How can one small protein grip a surface that is greasy in one place and charged in the next? The target here is a cupin type-2 domain-containing protein from a Chloroflexota bacterium. Its site offers aromatic and aliphatic side chains (Y29, V37, Y57, L110, F120), a cluster of histidines (H70, H74, H108), and scattered charges: E62 and D91 are negative, R66 and K67 positive. A binder has to bury oily groups in the first and answer the charges with opposite ones.

Target: MKKLKATIHKFSGHWPLKLRWENQRSRDYHASHVSSVSETWLIGKPEGAENFAMRYYKVGEEGFSRKEQHPYDHGILILHGQGLVHLGDSDHPISQGDVVYIPADMEHQLINTSQEPLGFLCIIPARREKNGAVVWADENIVFD

The binder is a 63-residue minibinder with two helices and a short C-terminal tail. On helix 1, R7 and R11 form salt bridges with the target's E62, while L14, I17 and R18 meet T113. On helix 2, R47 pairs with D91. In the tail, I61 and V63 reach the greasy strands.

Starting design: NKKEIRRRIRRILLRLIRFLIKLMGSDDPEVRRIAARLFRIVAKFLRKLNEEDDKDSGGPIAV

Modelled complex:
């Protein structure tokens, strides 16, 4: 496998509300109340990432992410829009430019509070050891 | 149906939240304090409402 291959994903969208990249790996969640959540993986296993993965999330009007907690931390940069982030037992307004650090095992959820899409980058570990094996963060994701 | 009612309520809660966030930026510290308290209450209601929609649909994408 190639070990020293850099990757450039050319931007092919429009700032700030229509972000797209060539060859992007994306999936959408479509339901009546959250039909506007999409996830785009920009850096992960296909890029050969060993330490971190990078994803772009777009949460449309009235949308929200699933309430979750994980045994790893997250770094988040809000690229556009406004919303709330649930962190542990409290909620915090967030908007473009804000940075959110979510510790491992902290319950979290992002909620769009405006009529414009809420978009953010999310950085997580690319892989973890589990029962002596390496598990990649994007290993079992089915992309559109 | 229940999803339509929840959606209408959600829109009301979102308007309240946007208004409260604006008040949390007020020059008046008492207005900021009261708005922050109300914000916490309304945000909790919104999350509870979203949990009901989550149960009906199999859940959104996790972050």
């Amino acid at each position: 496998m190639k070990k020293l291959k850099a990757t450039i994903h050319k931007f092919s969208g429009h700032w700030p509300l229509k972000l797209r990249w060539e060859n992007q790996r994306s999936r959408d969640y479509h339901a009546s109340h959250v039909s506007s959540v999409s996830e785009t993986w920009l850096i992960g296993k296909p890029e050969g990432a060993e330490n971190f993965a990078m994803r772009y999330y777009k949460v449309g009007e009235e949308g929200f992410s699933r309430k979750e907690q994980h045994p790893y931390d997250h770094g988040i940069l809000i690229l556009h829009g406004q919303g709330l982030v649930h962190l542990g037992d409290s909620d915090h307004p967030i908007s473009q430019g804000d940075v959110v650090y979510i510790p491992a095992d902290m319950e979290h959820q992002l909620i769009n509070t405006s009529q414009e899409p809420l978009g953010f980058l999310c950085i997580i570990p690319a892989r973890r050891e589990k029962n002596g094996a390496v598990v990649w963060a994007d290993e079992n994701i089915v992309f559109d | 149906n229940k999803k339509e009612i929840r959606r209408r309520i959600r829109r009301i809660l979102l308007r309240l939240i946007r208004f409260l966030i604006k008040l949390m930026g007020s020059d008046d510290p008492e207005v900021r304090r009261i708005a922050a308290r109300l914000f916490r209450i309304v945000a909790k209601f919104l999350r509870k409402l979203n949990e009901e929609d989550d149960k009906d649909s199999g859940g959104p994408i996790a972050v």

Every structure and ranking below is computed; no binding experiment stands behind any of them.

## Trial 1: P60M

P60, in the tail, touches the target's Y29, F64, S65 and R66, and its backbone hydrogen-bonds to R66. Can a longer, flexible, greasy side chain do the same work?

Result: Predicted binding is essentially unchanged, and the working design stays as it was. M60 gains V34 but loses Y29 and the backbone bond to R66. One nonpolar side chain probably stands in for another here.

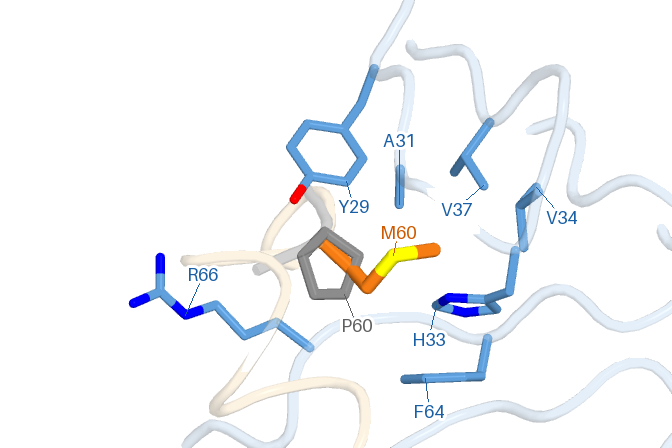
Close-up of P60M, with the old side chain gray, the new one orange, and target residues Y29, A31, H33, V34, V37, F64 and R66 blue. Here and below, any dashes link polar atoms that lie close in one sampled model; the description keeps to bonds found in a majority of the models.

## Trial 2: G25K + A62G

G25, at the end of helix 1, has no steady contact with the target. A62, in the tail, rests on the target's R66 and E68, and its backbone bonds to Y57. What happens if the first gains a charged chain and the second loses its side chain?

Result: The pair ranks higher and becomes the working design. K25 still touches nothing steadily, and G62 keeps only the backbone bond to Y57. The contacts do not explain the gain, nor can it be assigned to either mutation.

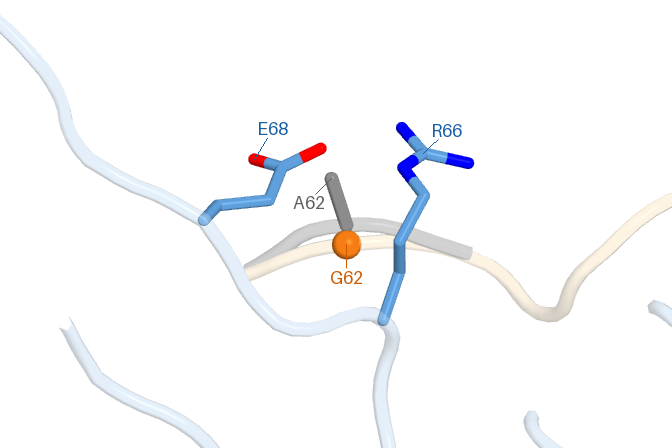
Close-up of A62G beside target residues R66 and E68.

## Trial 3: S57A + I61K

S57, at the end of helix 2, hydrogen-bonds to the target's Y29. I61 lies against R27, D28, Y29, V37 and E39, and pairs backbone to backbone with R66. Would a lysine at 61 profit from the nearby acids?

Result: Predicted affinity is lower, so the working design stays. A57 now touches S32, while K61 loses all of I61's packing and keeps one backbone bond, to R27. A likely reason is that a charged chain replaces a greasy one, though the loss of the serine may contribute.

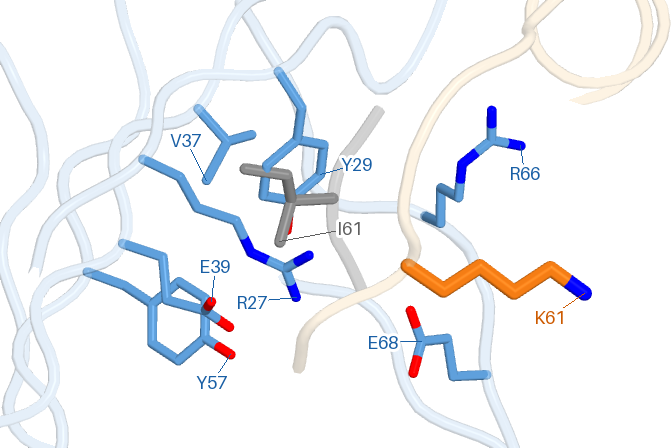
Close-up of I61K with target residues R27, Y29, V37, E39, Y57, R66 and E68.

## Trial 4: I17F + P60M

I17, on helix 1, packs against the target's L84 and T113. P60M returns, now on the newer background. Does the helix have room for an aromatic ring?

Result: This version ranks much lower and is dropped. The model no longer settles on a dependable placement, so new contacts cannot be read. Since P60M alone changed little earlier, suspicion falls on I17F, perhaps because phenylalanine is bulkier, but the combination could also matter.

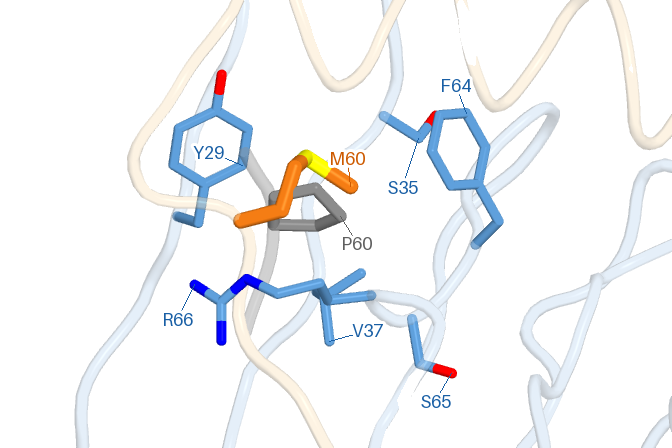
Close-up of P60M with target residues Y29, S35, V37, F64, S65 and R66.

## Trial 5: R18K + I21Y

R18's side chain hydrogen-bonds to the backbone of the target's T113 and packs against that residue. One turn along helix 1, I21 packs on P93. Is lysine, with the same charge, an adequate substitute for arginine, and is tyrosine one for isoleucine?

Result: Predicted binding is greatly reduced, and the working design is kept. K18 has no steady contact, whereas Y21 still meets P93. Losing the arginine's hold on T113 may be part of the cause, but the two mutations are not separated.

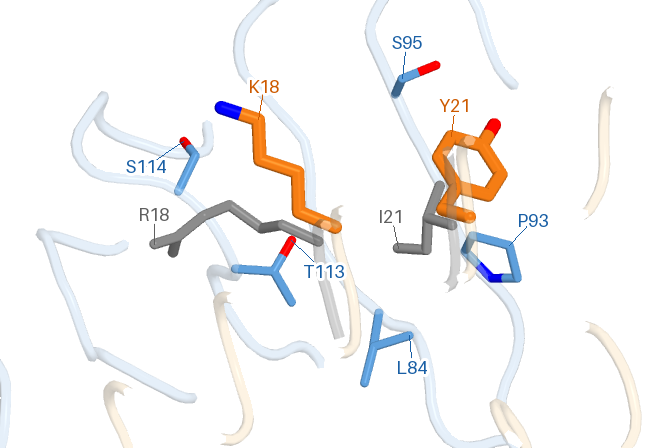
Close-up of I21Y and R18K with target residues L84, P93, S95, T113 and S114.

## Trial 6: R18E + I61V

The same arginine is now exchanged for an acid, while I61, in its greasy stretch of the tail, is trimmed to valine. Which matters more, the charge at 18 or the size at 61?

Result: The design ranks lower and is not carried forward. E18 still packs on T113 but has lost the hydrogen bond. V61 keeps Y29, V37, E39 and the R66 pairing, but gives up R27 and D28. Both changes plausibly cost something, and this trial cannot weigh them.

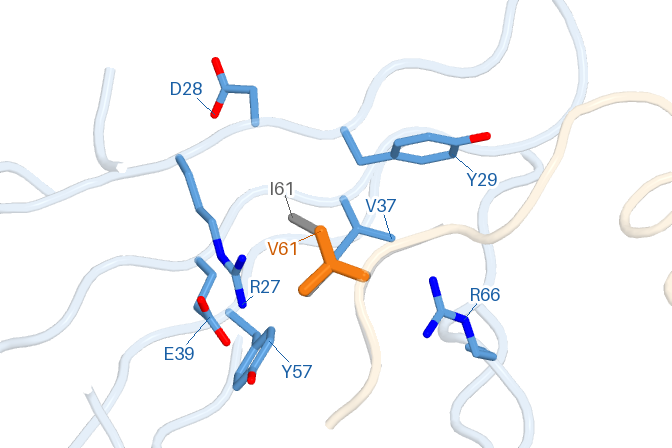
Close-up of I61V with target residues R27, D28, Y29, V37, E39, Y57 and R66.

## Trial 7: G59I + I61L

G59, where the tail begins, only grazes the target's Y29. I61 makes its usual wide set of contacts. Does extra grease at 59, with a reshaped side chain at 61, add anything?

Result: Predicted affinity is about the same, and the working design stays. I59 gains packing on Y29, F64 and R66, plus a backbone bond to R66. L61 holds R27, Y29 and V37, but P60 loses F64 and S65. Gains and losses may simply offset each other.

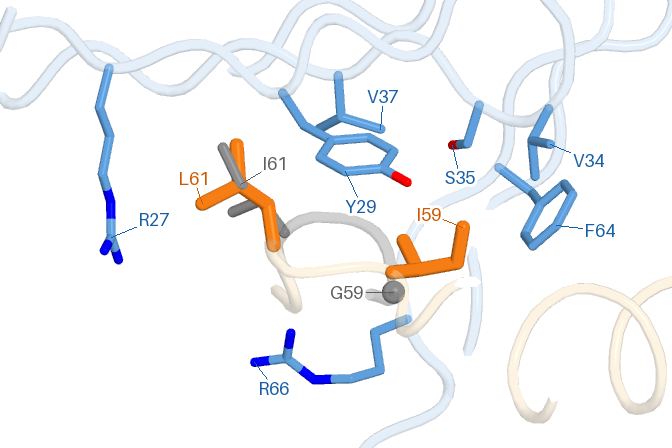
Close-up of I61L and G59I with target residues R27, Y29, V34, S35, V37, F64 and R66.

## Trial 8: R11D + R18N

R11, on helix 1, forms a salt bridge with the target's E62 and packs against it; R18 holds T113 as before. What if the first turns acidic and the second becomes a short, neutral amide?

Result: Predicted binding is reduced, and the mutations are dropped. D11 now sits near E62 with the same negative charge, while N18 keeps the bond to T113's backbone but not the packing. Repulsion at E62 is a natural suspect, though N18 may share the blame.

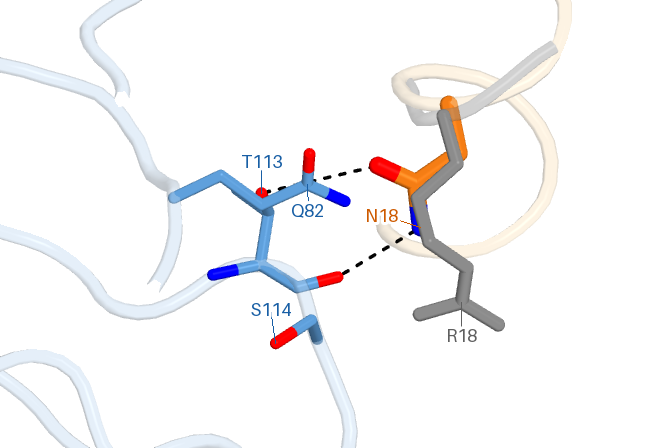
Close-up of R18N with target residues Q82, T113 and S114.

## Trial 9: L14I + I61V

L14, on helix 1, packs on the target's E62 and T113. I61V is tried again beside it. Can both positions tolerate a subtle change of greasy shape?

Result: This pair ranks lower, leaving the working design in place. I14 keeps T113 but loses E62, and V61 keeps Y29 and E39 but loses R27, D28 and V37. Reduced nonpolar coverage may explain the drop; the share of each mutation is unknown.

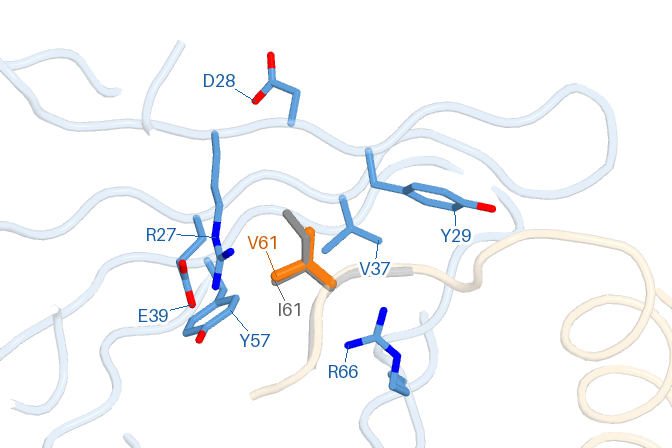
Close-up of I61V, in the design that also carries L14I, with target residues R27, D28, Y29, V37, E39, Y57 and R66.

## Trial 10: V63H

V63, the last residue, packs on the target's Y57, L110 and F120, and its backbone bonds to H70, H74 and H108. With so many histidines nearby, would another one fit in?

Result: Predicted affinity is lower, and valine stays. H63 loses all of those contacts, keeping just a backbone bond to Y72. The polar ring probably suits this greasy pocket less well than a small nonpolar side chain.

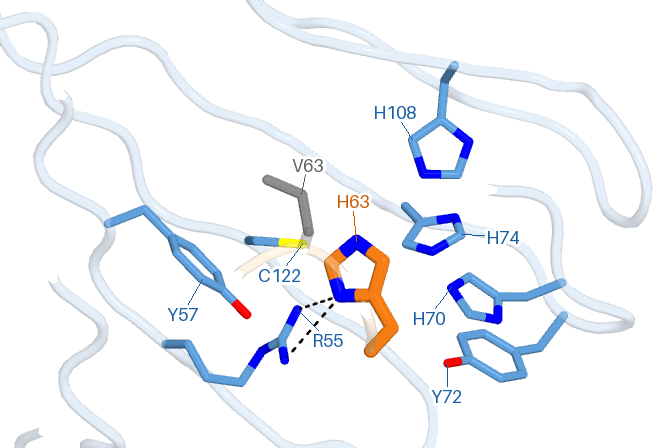
Close-up of V63H, the old binder laid onto the new pose, with target residues R55, Y57, H70, Y72, H74, H108 and C122.

## Trial 11: I21V + S57D

I21 packs on the target's P93, and S57 hydrogen-bonds to Y29. The first loses a little bulk; the second gains a negative charge. Does either site welcome that?

Result: Predicted binding is improved, and this becomes the working design. V21 still packs on P93, now joined there by M24. D57 merely grazes Y29 and A31, so its contacts offer no clear reason for the gain, and credit cannot be divided.

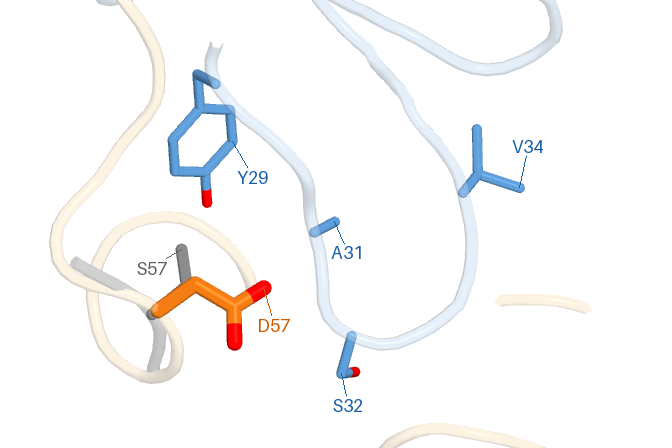
Close-up of S57D with target residues Y29, A31, S32 and V34.

## Trial 12: K3R + L46F

K3, near the start of helix 1, has no steady contact. L46, on helix 2, only brushes the target's L84 and I111. Could a larger ring at 46 fill more of the interface?

Result: The design ranks much lower and is set aside. R3 reaches H33 and F46 packs on I111, yet L14 loses E62 and I17 loses T113. The larger ring may disturb its neighbors, but K3R came along with it.

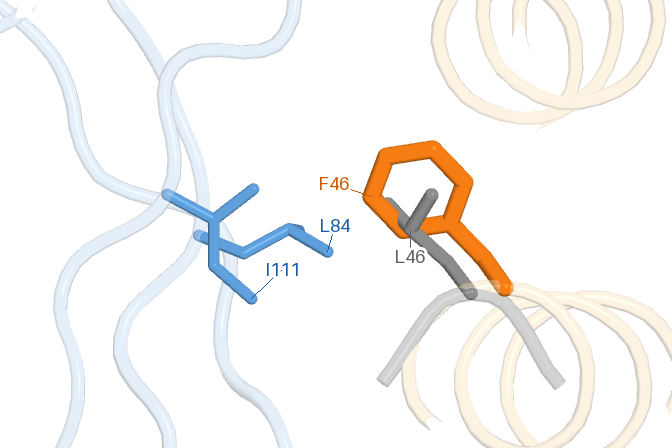
Close-up of L46F with target residues L84 and I111.

## Trial 13: P60I

P60 again touches the target's Y29, F64, S65 and R66. Will a branched aliphatic side chain serve as well as proline?

Result: Predicted binding is practically unchanged, so proline remains. I60 reproduces every one of those contacts, including the backbone bond to R66. As with methionine, a nonpolar replacement seems to be tolerated.

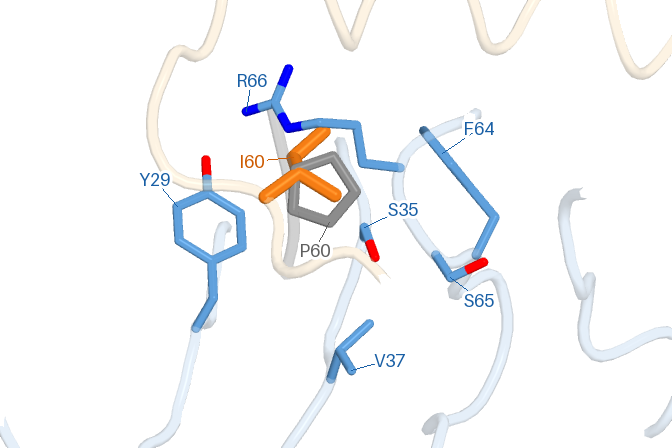
Close-up of P60I with target residues Y29, S35, V37, F64, S65 and R66.

## Trial 14: R11E + R47Q

R11 pairs with the target's E62. R47, on helix 2, pairs with D91, hydrogen-bonds to H86 and packs on I111. How much depends on these two positive charges?

Result: Predicted affinity is far lower, and both arginines stay. No trustworthy placement emerges, so the new contacts are unknown. Removing two charges that face acids is a reasonable explanation, without showing which loss hurts more.

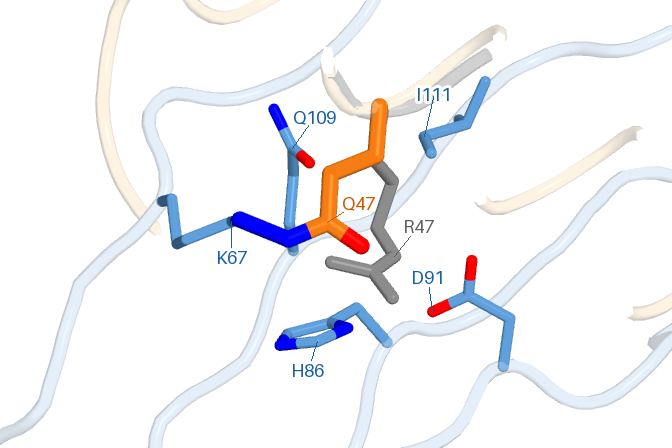
Close-up of R47Q with target residues K67, H86, D91, Q109 and I111.

## Trial 15: K3R

K3 has no steady contact with the target. This time arginine replaces it alone. Does a new contact at the edge count for much?

Result: Predicted binding is about the same, and the working design does not change. R3 packs on the target's H33, but R7 lets go of it, a plain swap. This also makes L46F the likelier source of the earlier steep drop.

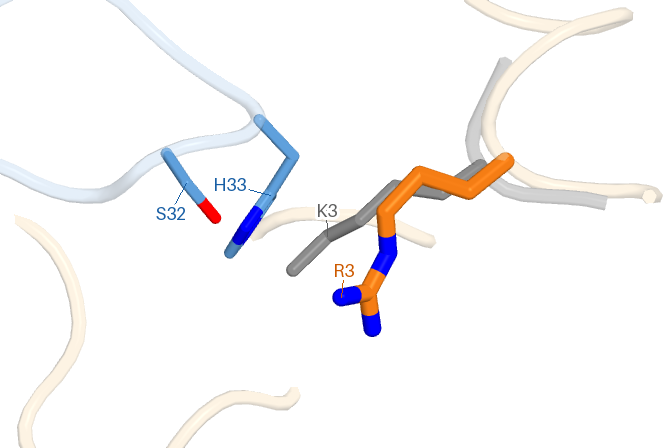
Close-up of K3R with target residues S32 and H33.

## Trial 16: G62M

G62 has only its backbone bond to the target's Y57. Greasy neighbors lie close by. Should a large nonpolar side chain fill the space?

Result: The mutation ranks lower, and glycine stays. M62 does pack on Y57 and F120, and its backbone bonds to E68 and H70. But P60 loses its bond to R66, and I61 loses R27 and D28. The added bulk probably displaces the rest of the tail.

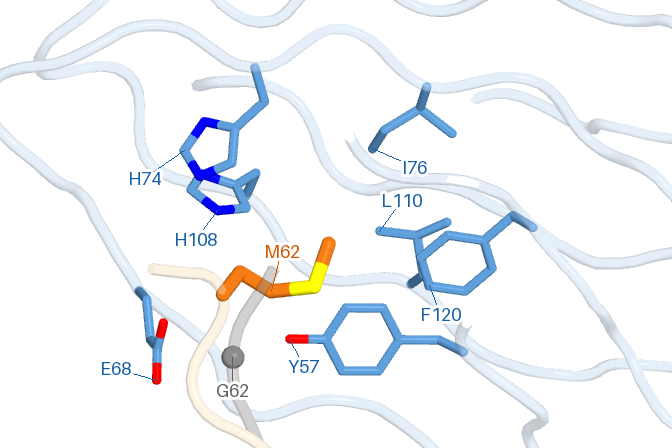
Close-up of G62M, the old binder laid onto the new pose, with target residues Y57, E68, H74, I76, H108, L110 and F120.

## Trial 17: K3R + G59N

K3 touches nothing steadily, and G59 barely meets the target's Y29. K3R comes back, now with a polar amide at 59. Can that amide find a partner?

Result: Predicted affinity is higher, and the pair joins the working design. N59 packs on Y29, and its side chain hydrogen-bonds to the backbone of F64. R3 hardly touches S32. Because K3R alone made no real difference, G59N is the likelier source of the gain.

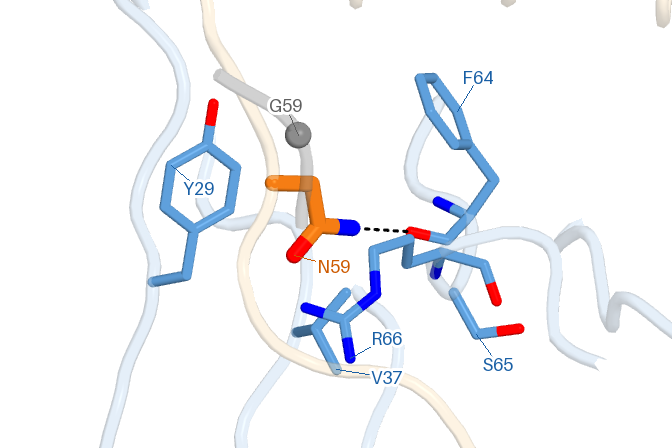
Close-up of G59N with target residues Y29, V37, F64, S65 and R66.

## Trial 18: R40Q

R40, on helix 2, just grazes the target's D91. Glutamine gives up the positive charge beside an acid. Is that a bad bargain?

Result: The mutation ranks higher and becomes part of the working design. Q40 packs on D91, and its side chain hydrogen-bonds to that residue's backbone. Here a neutral polar group seems to do more than a charge that made little contact.

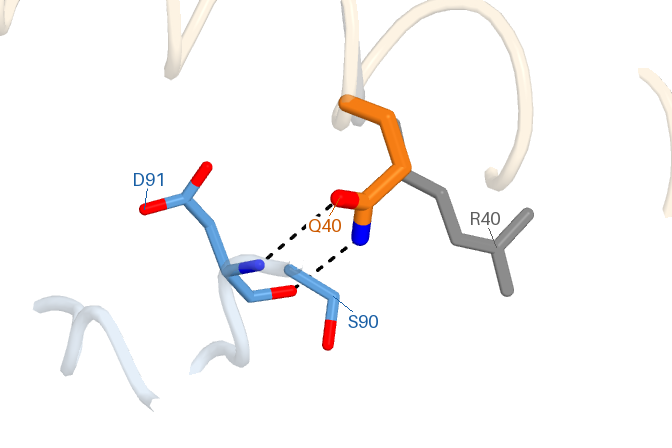
Close-up of R40Q with target residues S90 and D91.

## Trial 19: K22R + Q40R

K22, on helix 1, has no steady contact, while Q40 holds the target's D91. Arginine goes in at both. Does the charge at 40 work better on this background?

Result: Predicted binding is reduced, and the working design stands. Neither R22 nor R40 makes a steady contact. Losing the Q40 bond fits the drop, in line with the previous trial, though K22R was changed too.

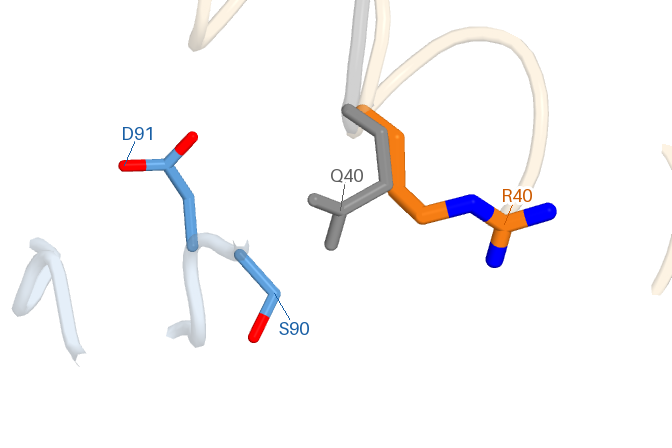
Close-up of Q40R with target residues S90 and D91.

## The final design

The best design is therefore the one reached with R40Q. It carries K3R, I21V, G25K, R40Q, S57D, G59N and A62G, and is predicted to rank far above the start.

Final design: NKREIRRRIRRILLRLIRFLVKLMKSDDPEVRRIAARLFQIVAKFLRKLNEEDDKDDGNPIGV

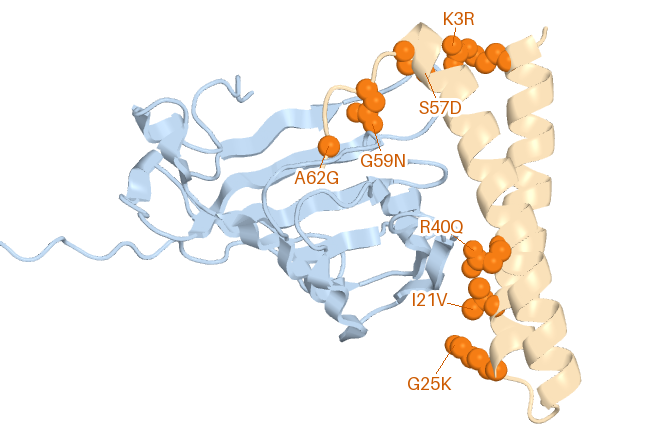
The whole final complex, target pale blue and binder pale orange, with the side chains that differ from the start as orange spheres.

## What this target wants from a binder

The predictions favor a greasy tail end. Valine at 63 suits the pocket of Y57, L110 and F120, and histidine does not. At 61 they favor a full-sized aliphatic side chain: leucine passed alongside G59I, while lysine and valine appeared only in weaker pairs. Position 60 accepts proline, methionine or isoleucine. Glycine is favored over methionine at 62, where bulk seems to disturb the tail, and asparagine at 59 probably helps by reaching F64's backbone.

On the helices, the predictions favor positive charge facing the target's acids: R11 toward E62 and R47 toward D91. Acids at 11 are best avoided, although they were always tested with a second mutation. R18 is worth keeping for its hold on T113; lysine, glutamate and asparagine all came with lower rankings, again in pairs. At 40, neutral glutamine is favored over arginine, so a charge near an acid is not automatically useful. Large aromatic rings at 17 and 46 look risky. The benefits seen with G25K, I21V and S57D remain unexplained, and are better treated as observations than as rules.